Mutating a minibinder against a bacterial bAvd-like domain

A phenylalanine stands out from one helix of our target, its greasy ring flanked by arginines. The target is a bacterial bAvd-like domain-containing protein, or possibly one domain of it, and we approach it with a three-helix minibinder of 93 residues. Every structure and binding effect here is computed, not measured.

Here is the target: METLKIKAKTENMIQYAYVAFRHMPKSERFTLCADMKRSLFRILELEIRANYAREQERLAMFRDLDIELDVFRSLMRLAKDLEFLPFQKYETLSEHVAEVGRMLGGLIKRAKTGLAQ

And here is the starting binder: NPDEDKKEDKAFRKWFRQVKKDLKKLYKIVKKDVDEGKHVVANNSVVLLITLIHGDITEILDDPDLTVEQLRLAKQEVTDLVAIVLRIVALLA

Predicted complex (target, then binder):
């Protein structure tokens, strides 16, 4: 149920990211842009796998997901700093990432509370 | 510049290897769900990822700036990728 909500938000984020990536130079198609797309794949893959995990394995997947969001944020900052991604696209994409991050924070808190019981 | 051409060709080949790995991971996830008798809860997410990869492949195949060798390699690799996609789609049905 909650994992369905974070997946829906992540799907919206990925769809927007692909729109934003069209602004990136073609020279980065197989380098930075590809790295960003692969990071997004891993984010959604982890969410899919966490849906079927329980207890400690689920919490571990959520923690890996949190790390991958930070990786994506770093790639976004690099793309913005190198002027490969327009600042407005960077800002909007950052709002998507922040929303997913807040939802993940809630999932982590609940997973920890569940394990303590 | 032959050295830069070799680096670009290496990145091009690496891209296809990584996409193939990604599709194989997706296949394993979906197959495990089906084998365990679960409904495939992540259908929207799987369909999105396949759709985005298909778009990336189409964009590459439509690129007029590909070298003849890059286009040949792309067509060769696409056959393998399509086979994996079809197996995933069959599991989702």
């Amino acid at each position: 149920m909650e994992t369905l909500k974070i997946k829906a938000k992540t799907e919206n984020m990925i769809q927007y990211a692909y729109v934003a990536f069209r602004h990136m130079p073609k020279s980065e198609r197989f380098t930075l842009c590809a790295d960003m797309k692969r990071s997004l794949f891993r984010i959604l893959e982890l969410e899919i796998r966490a849906n079927y995990a329980r207890e400690q394995e689920r919490l571990a997947m959520f923690r890996d997901l949190d790390i991958e969001l930070d990786v994506f944020r770093s790639l976004m900052r690099l793309a913005k700093d190198l002027e490969f991604l327009p600042f407005q696209k960077y800002e909007t994409l950052s709002e998507h990432v922040a929303e997913v991050g807040r939802m993940l924070g809630g999932l982590i808190k609940r997973a920890k509370t569940g394990l303590a019981q | 510049n032959p050295d830069e051409d070799k680096k670009e060709d290496k990145a091009f080949r690496k891209w296809f290897r990584q996409v193939k790995k990604d599709l194989k991971k997706l296949y394993k996830i979906v197959k495990k769900d089906v084998d365990e008798g679960k409904h495939v809860v992540a259908n929207n997410s799987v369909v999105l990822l396949i759709t985005l990869i298909h778009g990336d492949i189409t964009e590459i195949l439509d690129d007029p700036d590909l070298t003849v060798e890059q286009l040949r390699l792309a067509k060769q690799e696409v056959t393998d990728l399509v086979a994996i996609v079809l197996r995933i789609v069959a599991l989702l049905a």

That phenylalanine is the target's Phe41, and the binder begins with its first two helices laid against it. Each round mutates the parent sequence, meaning the best design so far.

1. We begin with binder Asp22 to Glu and Asp65 to Asn. Asp22, in the first helix, rests on target Phe41, while Asp65, in a loop, forms a salt bridge with target Lys26. The prediction: probably a much worse binder. No reliable pose emerges, so contacts cannot tell us whether the longer acid or the lost charge is responsible.

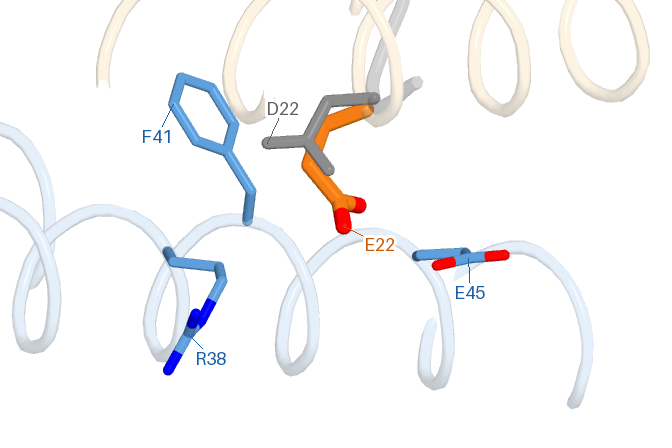
Binder Asp22 to Glu, with the old side chain gray, the new one orange, and target Arg38, Phe41 and Glu45 blue. Throughout, dashed lines are the polar contacts of just the one model drawn; the description keeps to bonds found in a majority of the models.

2. Next come Leu52 to Glu and Ile60 to Ser, in the binder's second helix. The leucine lies against target Tyr18, the isoleucine against target Phe30. Carrying these mutations, the modelled complex appears far less stable than the parent's. The binder finds no convincing placement, plausibly because polar side chains make poor covers for aromatic rings.

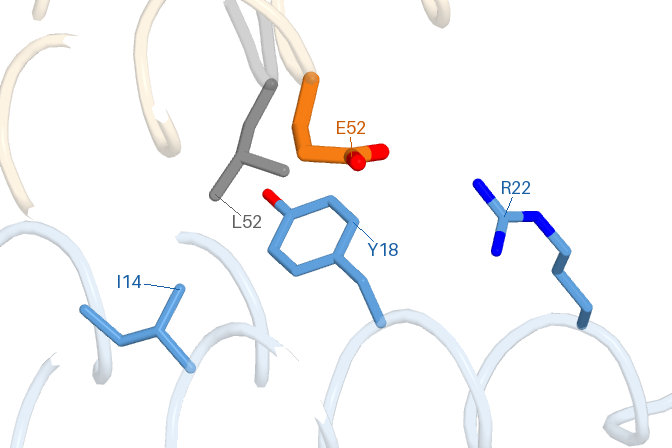
Binder Leu52 to Glu, near target Ile14, Tyr18 and Arg22.

3. Now take binder Ile29 to Lys and Leu48 to Phe. Ile29 touches target Glu45 and Arg49; Leu48 touches target Glu11 and Gln15. This variant is predicted to bind much more weakly than the parent. The lysine pairs with target Glu45 and the ring reaches target Ile14 and Leu44, but the pose shifts and binder Asp33 leaves target Tyr52. The rearrangement may cost more than the salt bridge earns.

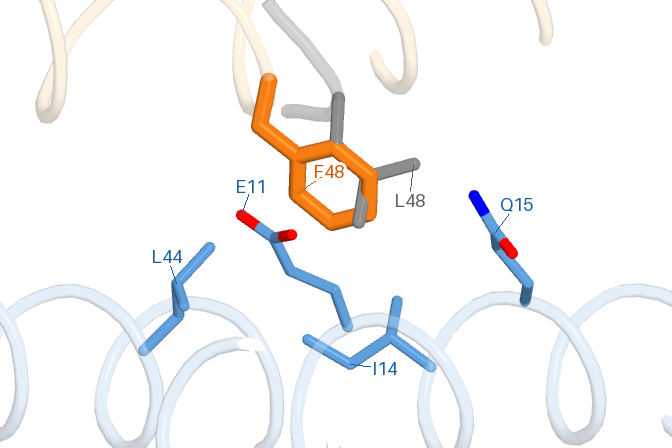
Binder Leu48 to Phe, among target Glu11, Ile14, Gln15 and Leu44.

4. Binder Leu48 to Phe returns, alongside Val41 to Ser. The leucine meets target Glu11 and Gln15, while the valine only grazes target Leu4, Lys7 and Asn51. The computed verdict: probably a better binder, and our new parent sequence. The serine hydrogen-bonds to target Asn51, and the ring adds target Ile14 and Leu44, likely burying more hydrophobic surface. Either mutation could be helping, and suspicion for the previous round shifts toward binder Lys29.

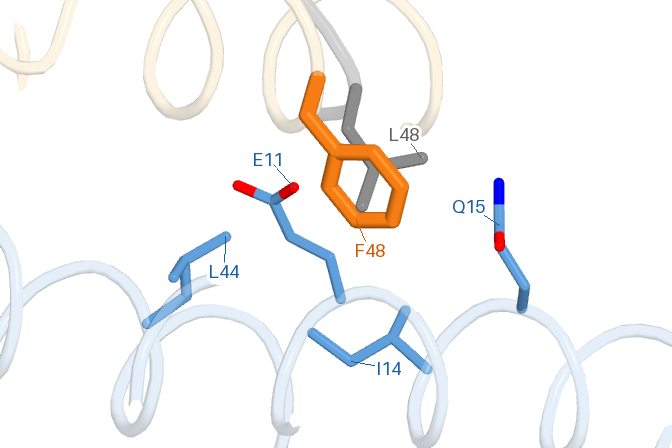
Binder Leu48 to Phe, with target Glu11, Ile14, Gln15 and Leu44.

5. We move to binder Ser45 to Lys and Asp56 to Trp. Ser45 hydrogen-bonds to target Glu11 and nestles against target Leu44 and Ile48; Asp56 hydrogen-bonds to target Tyr18 and pairs with target Lys37. With these mutations, the predicted complex looks far less stable. No dependable pose remains, perhaps because bulky side chains cannot fit where short polar ones did.

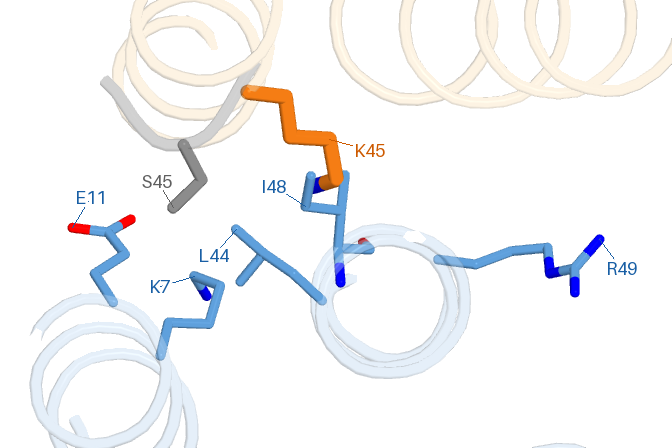
Binder Ser45 to Lys, laid onto the parent's pose, near target Lys7, Glu11, Leu44 and Ile48.

6. Consider binder Ile29 to Ala and Leu81 to Arg. Ile29 lies along target Glu45 and Arg49, while Leu81, in the third helix, has no lasting target contact. This variant is expected to be a far weaker binder. Alanine keeps only target Arg49, and the arginine finds no steady partner. Lost packing may matter, as may a new charge within the binder's helical bundle.

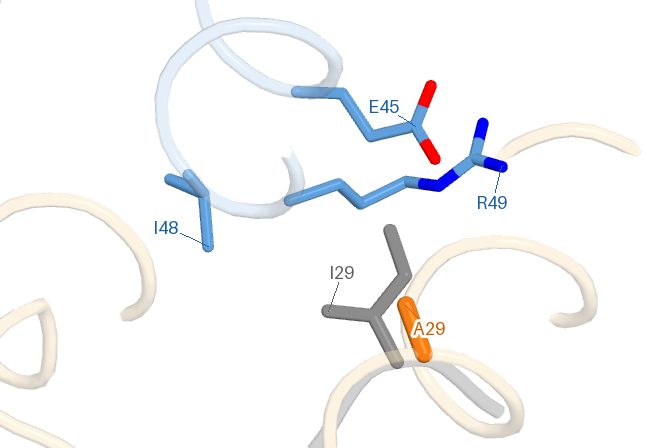
Binder Ile29 to Ala, beside target Glu45, Ile48 and Arg49.

7. Here we have binder Ser45 to Phe and Ile60 to Trp. The serine sits among target Glu11, Leu44 and Ile48, and the isoleucine on target Phe30. The prediction: probably much poorer binding. The binder cannot be placed with confidence. Both enlargements of Ser45 end this way, suggesting a cramped spot, although neither comes alone.

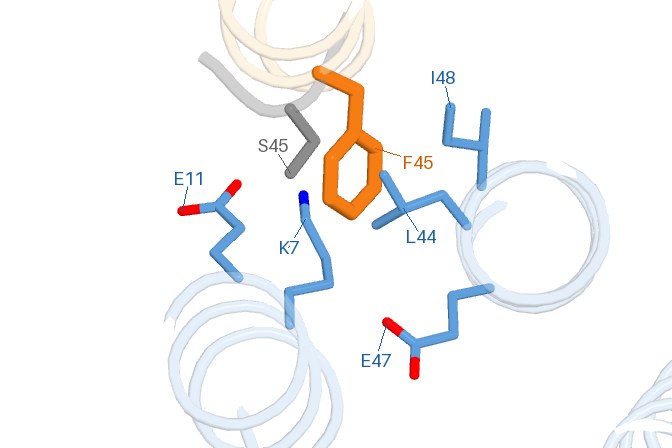
Binder Ser45 to Phe, near target Lys7, Glu11, Leu44 and Ile48.

8. This round brings binder Val47 to Leu and Leu49 to Met. Val47 makes no consistent target contact, whereas Leu49 presses on target Phe41 and Leu44. Carrying the pair, the modelled complex appears less stable. Methionine keeps the same partners, though binder His39 loses its backbone hydrogen bond to target Tyr52. Branched leucine may fit better than a flexible chain.

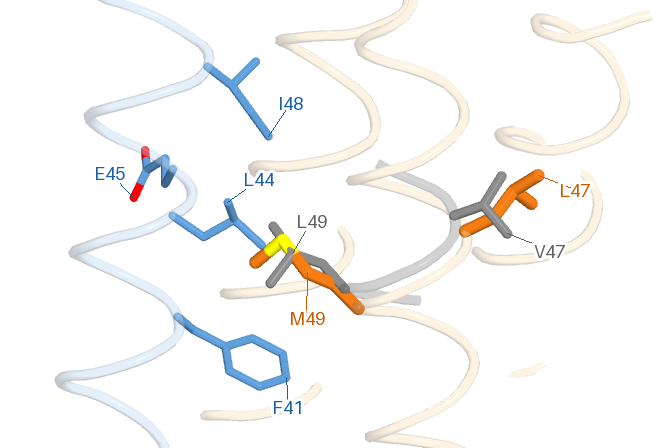
Binder Leu49 to Met and Val47 to Leu, with target Phe41, Leu44, Glu45 and Ile48.

9. Now for binder Asp22 to Gln and Ser41 to Tyr. In this parent, Asp22 pairs with target Arg38 and touches target Phe41, while Ser41 hydrogen-bonds to target Asn51. The variant's predicted binding is about the same, so the parent stays. Glutamine keeps the packing without the salt bridge, and tyrosine leans on target Leu4, Asn51 and Tyr52. Either the lost polar contacts matter little, or new packing offsets them.

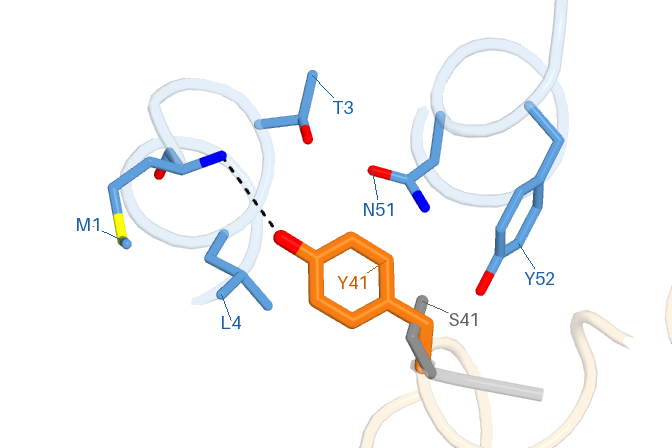
Binder Ser41 to Tyr, beside target Leu4, Asn51 and Tyr52.

10. Next are binder Val46 to Ile and Leu49 to Thr. Val46 just brushes target Ile48; Leu49 rests on target Phe41 and Leu44. The computed verdict: probably a far worse binder. Isoleucine adds nothing new, while threonine loses Phe41 and scarcely reaches Leu44. A short, polar side chain likely leaves this hydrophobic patch underfilled.

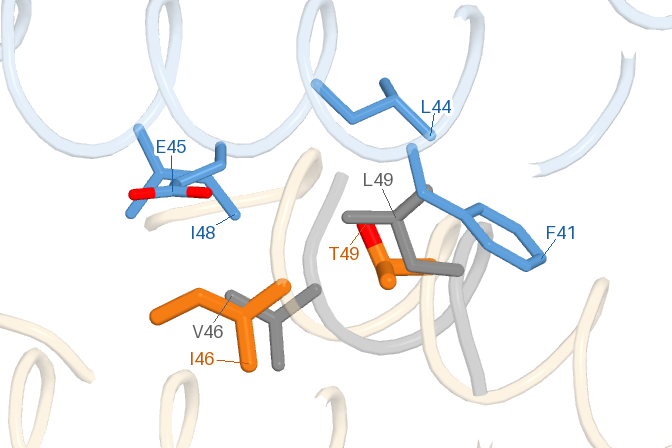
Binder Leu49 to Thr and Val46 to Ile, with target Phe41, Leu44, Glu45 and Ile48.

11. Take binder Leu26 to Gln and Asp65 to Glu. Leu26 contacts target Phe41, and Asp65 pairs with target Lys26. With both in place, the predicted complex looks much less stable, and no trustworthy pose appears. Since glutamate preserves the charge, the likelier culprit is a polar amide beside Phe41.

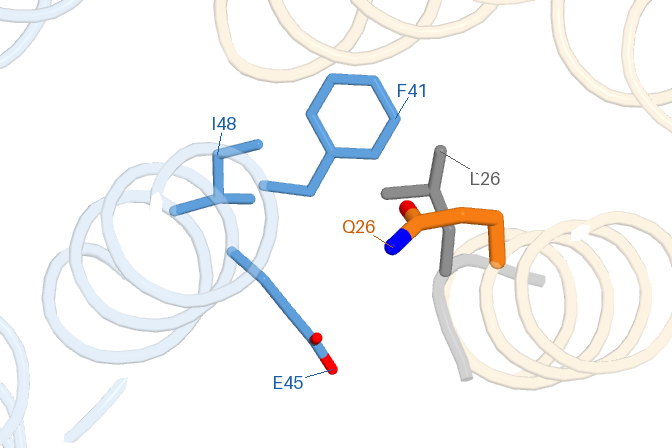
Binder Leu26 to Gln, near target Phe41, Glu45 and Ile48.

12. We turn to binder Asn44 to Arg and Asp65 to Trp. Asn44 skims target Glu11, and Asp65 has its bridge to target Lys26. This variant is predicted to bind more weakly. Arginine still hardly reaches Glu11, tryptophan finds no regular contact, and binder Asp63 also loses Lys26. Giving up those charge pairs may explain the decline.

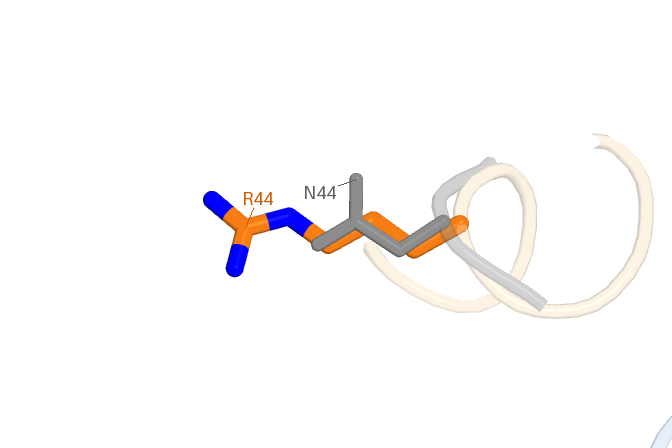
Binder Asn44 to Arg, with no target residue close enough to draw.

13. Now come binder Leu26 to Met and Leu52 to Tyr. Leu26 touches target Phe41; Leu52 touches target Ile14 and Tyr18. The prediction: probably a worse binder. Methionine slips off the target, while tyrosine keeps Tyr18 but trades Ile14 for target Gln15 and Phe41. Binder Asp22 and Ile29 lose packing too, suggesting that the first helix sits less snugly.

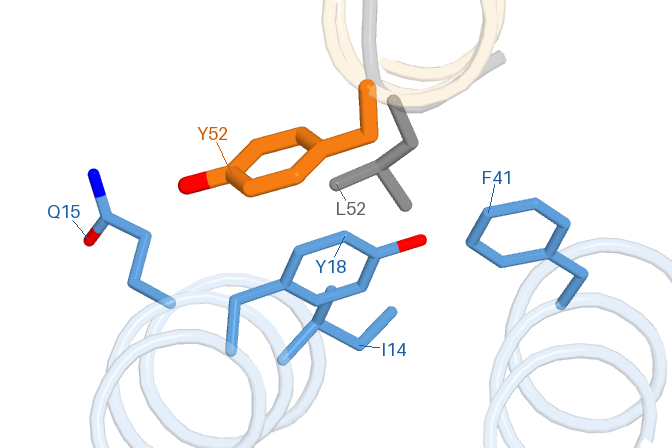
Binder Leu52 to Tyr, among target Ile14, Gln15, Tyr18 and Phe41.

14. Consider binder Lys38 to Glu and Ile53 to Val. The lysine, in a loop, lies on target Tyr52, and the isoleucine on target Phe41. Carrying these, the modelled complex appears about as stable as the parent's, and we keep the parent. Both contacts survive, which may be why a reversed charge and a slightly smaller side chain are tolerated.

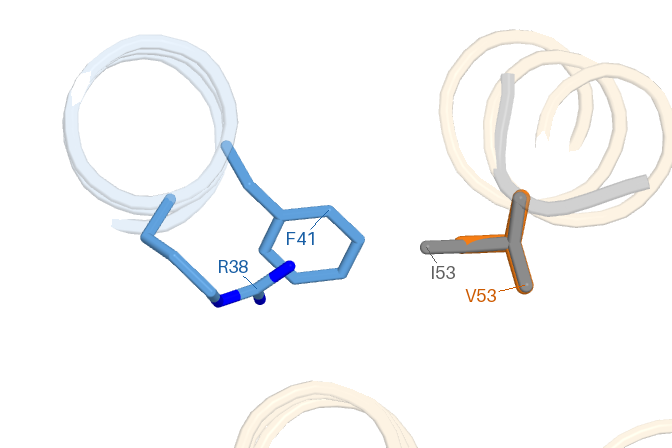
Binder Ile53 to Val, beside target Arg38 and Phe41.

15. Here are binder Asn44 to Gln and Phe48 to Gln. Asn44 grazes target Glu11, while Phe48 covers target Glu11, Ile14, Gln15 and Leu44. This variant is expected to be a weaker binder. Both glutamines hydrogen-bond to Glu11, but binder position 48 lets go of target Gln15 and Leu44. Hydrogen bonds, which must compete with water, seem not to repay the ring's lost packing.

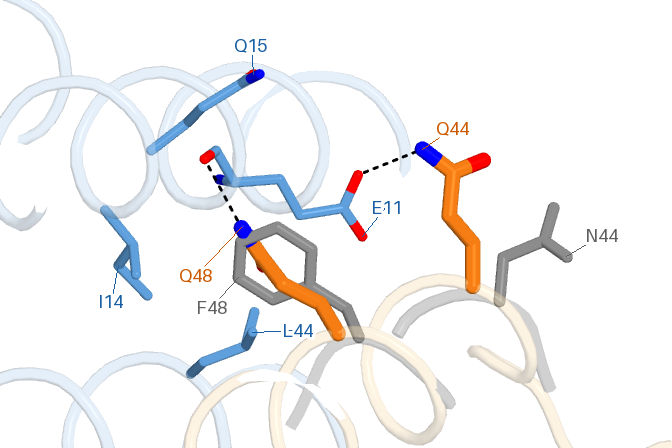
Binder Phe48 to Gln and Asn44 to Gln, with target Glu11, Ile14, Gln15 and Leu44.

16. We move to Gln70 to Glu and Leu81 to Arg, in the binder's third helix, where neither old residue steadily touches the target. The computed verdict: probably a far better binder, and we adopt it. The pose shifts, with Glu70 meeting target Phe30 as binder Phe12 and Trp15 leave it. Arg81 hydrogen-bonds to target Tyr18 and lies along target Lys37, Arg38 and Phe41, despite the nearby positive charge. Recruiting the third helix likely explains the gain, but the same arginine fares badly beside Ala29 in round 6, so we cannot credit it alone.

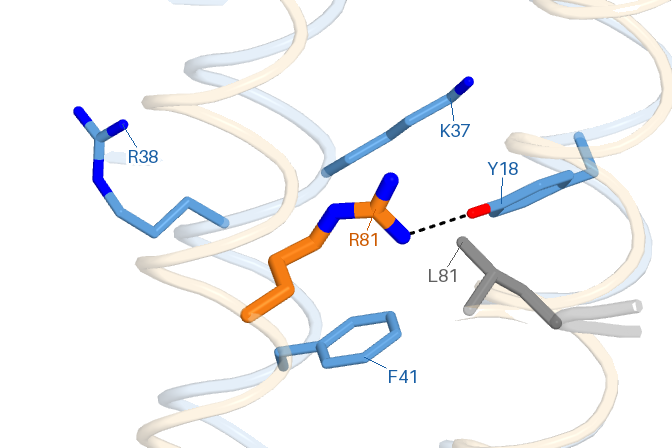
Binder Leu81 to Arg, with the old binder laid onto the new pose, near target Tyr18, Lys37, Arg38 and Phe41.

Our best design therefore carries Val41 to Ser, Leu48 to Phe, Gln70 to Glu and Leu81 to Arg. It is predicted to bind far better than the start, through a confidently modelled interface built mainly on its second and third helices.

Here is its sequence: NPDEDKKEDKAFRKWFRQVKKDLKKLYKIVKKDVDEGKHVSANNSVVFLITLIHGDITEILDDPDLTVEELRLAKQEVTDRVAIVLRIVALLA

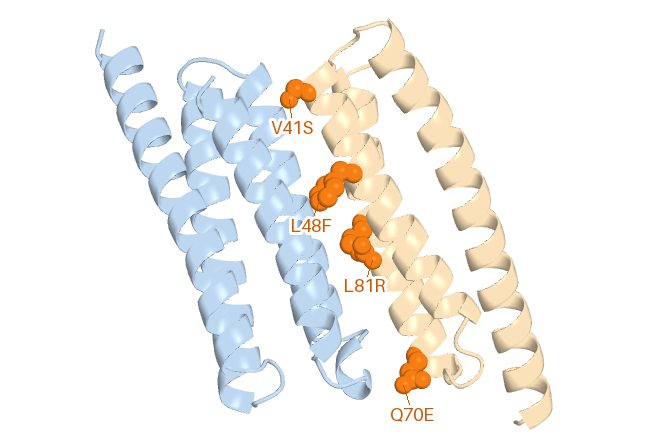
The whole final complex, with the target pale blue, the binder pale orange and the mutated side chains as orange spheres.

So what does this target want? The predictions favor a hydrophobic stripe along the binder's second helix: phenylalanine at 48 over target Ile14 and Leu44, leucines at 49 and 52 around target Phe41 and Tyr18, isoleucine or valine at 53, and isoleucine at 60 against target Phe30. Short polar residues punctuate it, with binder Ser45 facing target Lys7 and Glu11, and binder Asp56 facing target Tyr18 and Lys37.

They also favor binder Glu70 together with Arg81. In that pose, binder Ile84 and Val85 close around target Phe41, while binder Asp80 and Arg87 pair with target Arg38 and Glu45 respectively.

Because the mutations come in pairs, each single-position lesson is an inference. Still, the predictions argue against bulk at binder position 45, against polar replacements in the hydrophobic stripe, and against trading snug packing for an extra hydrogen bond or salt bridge.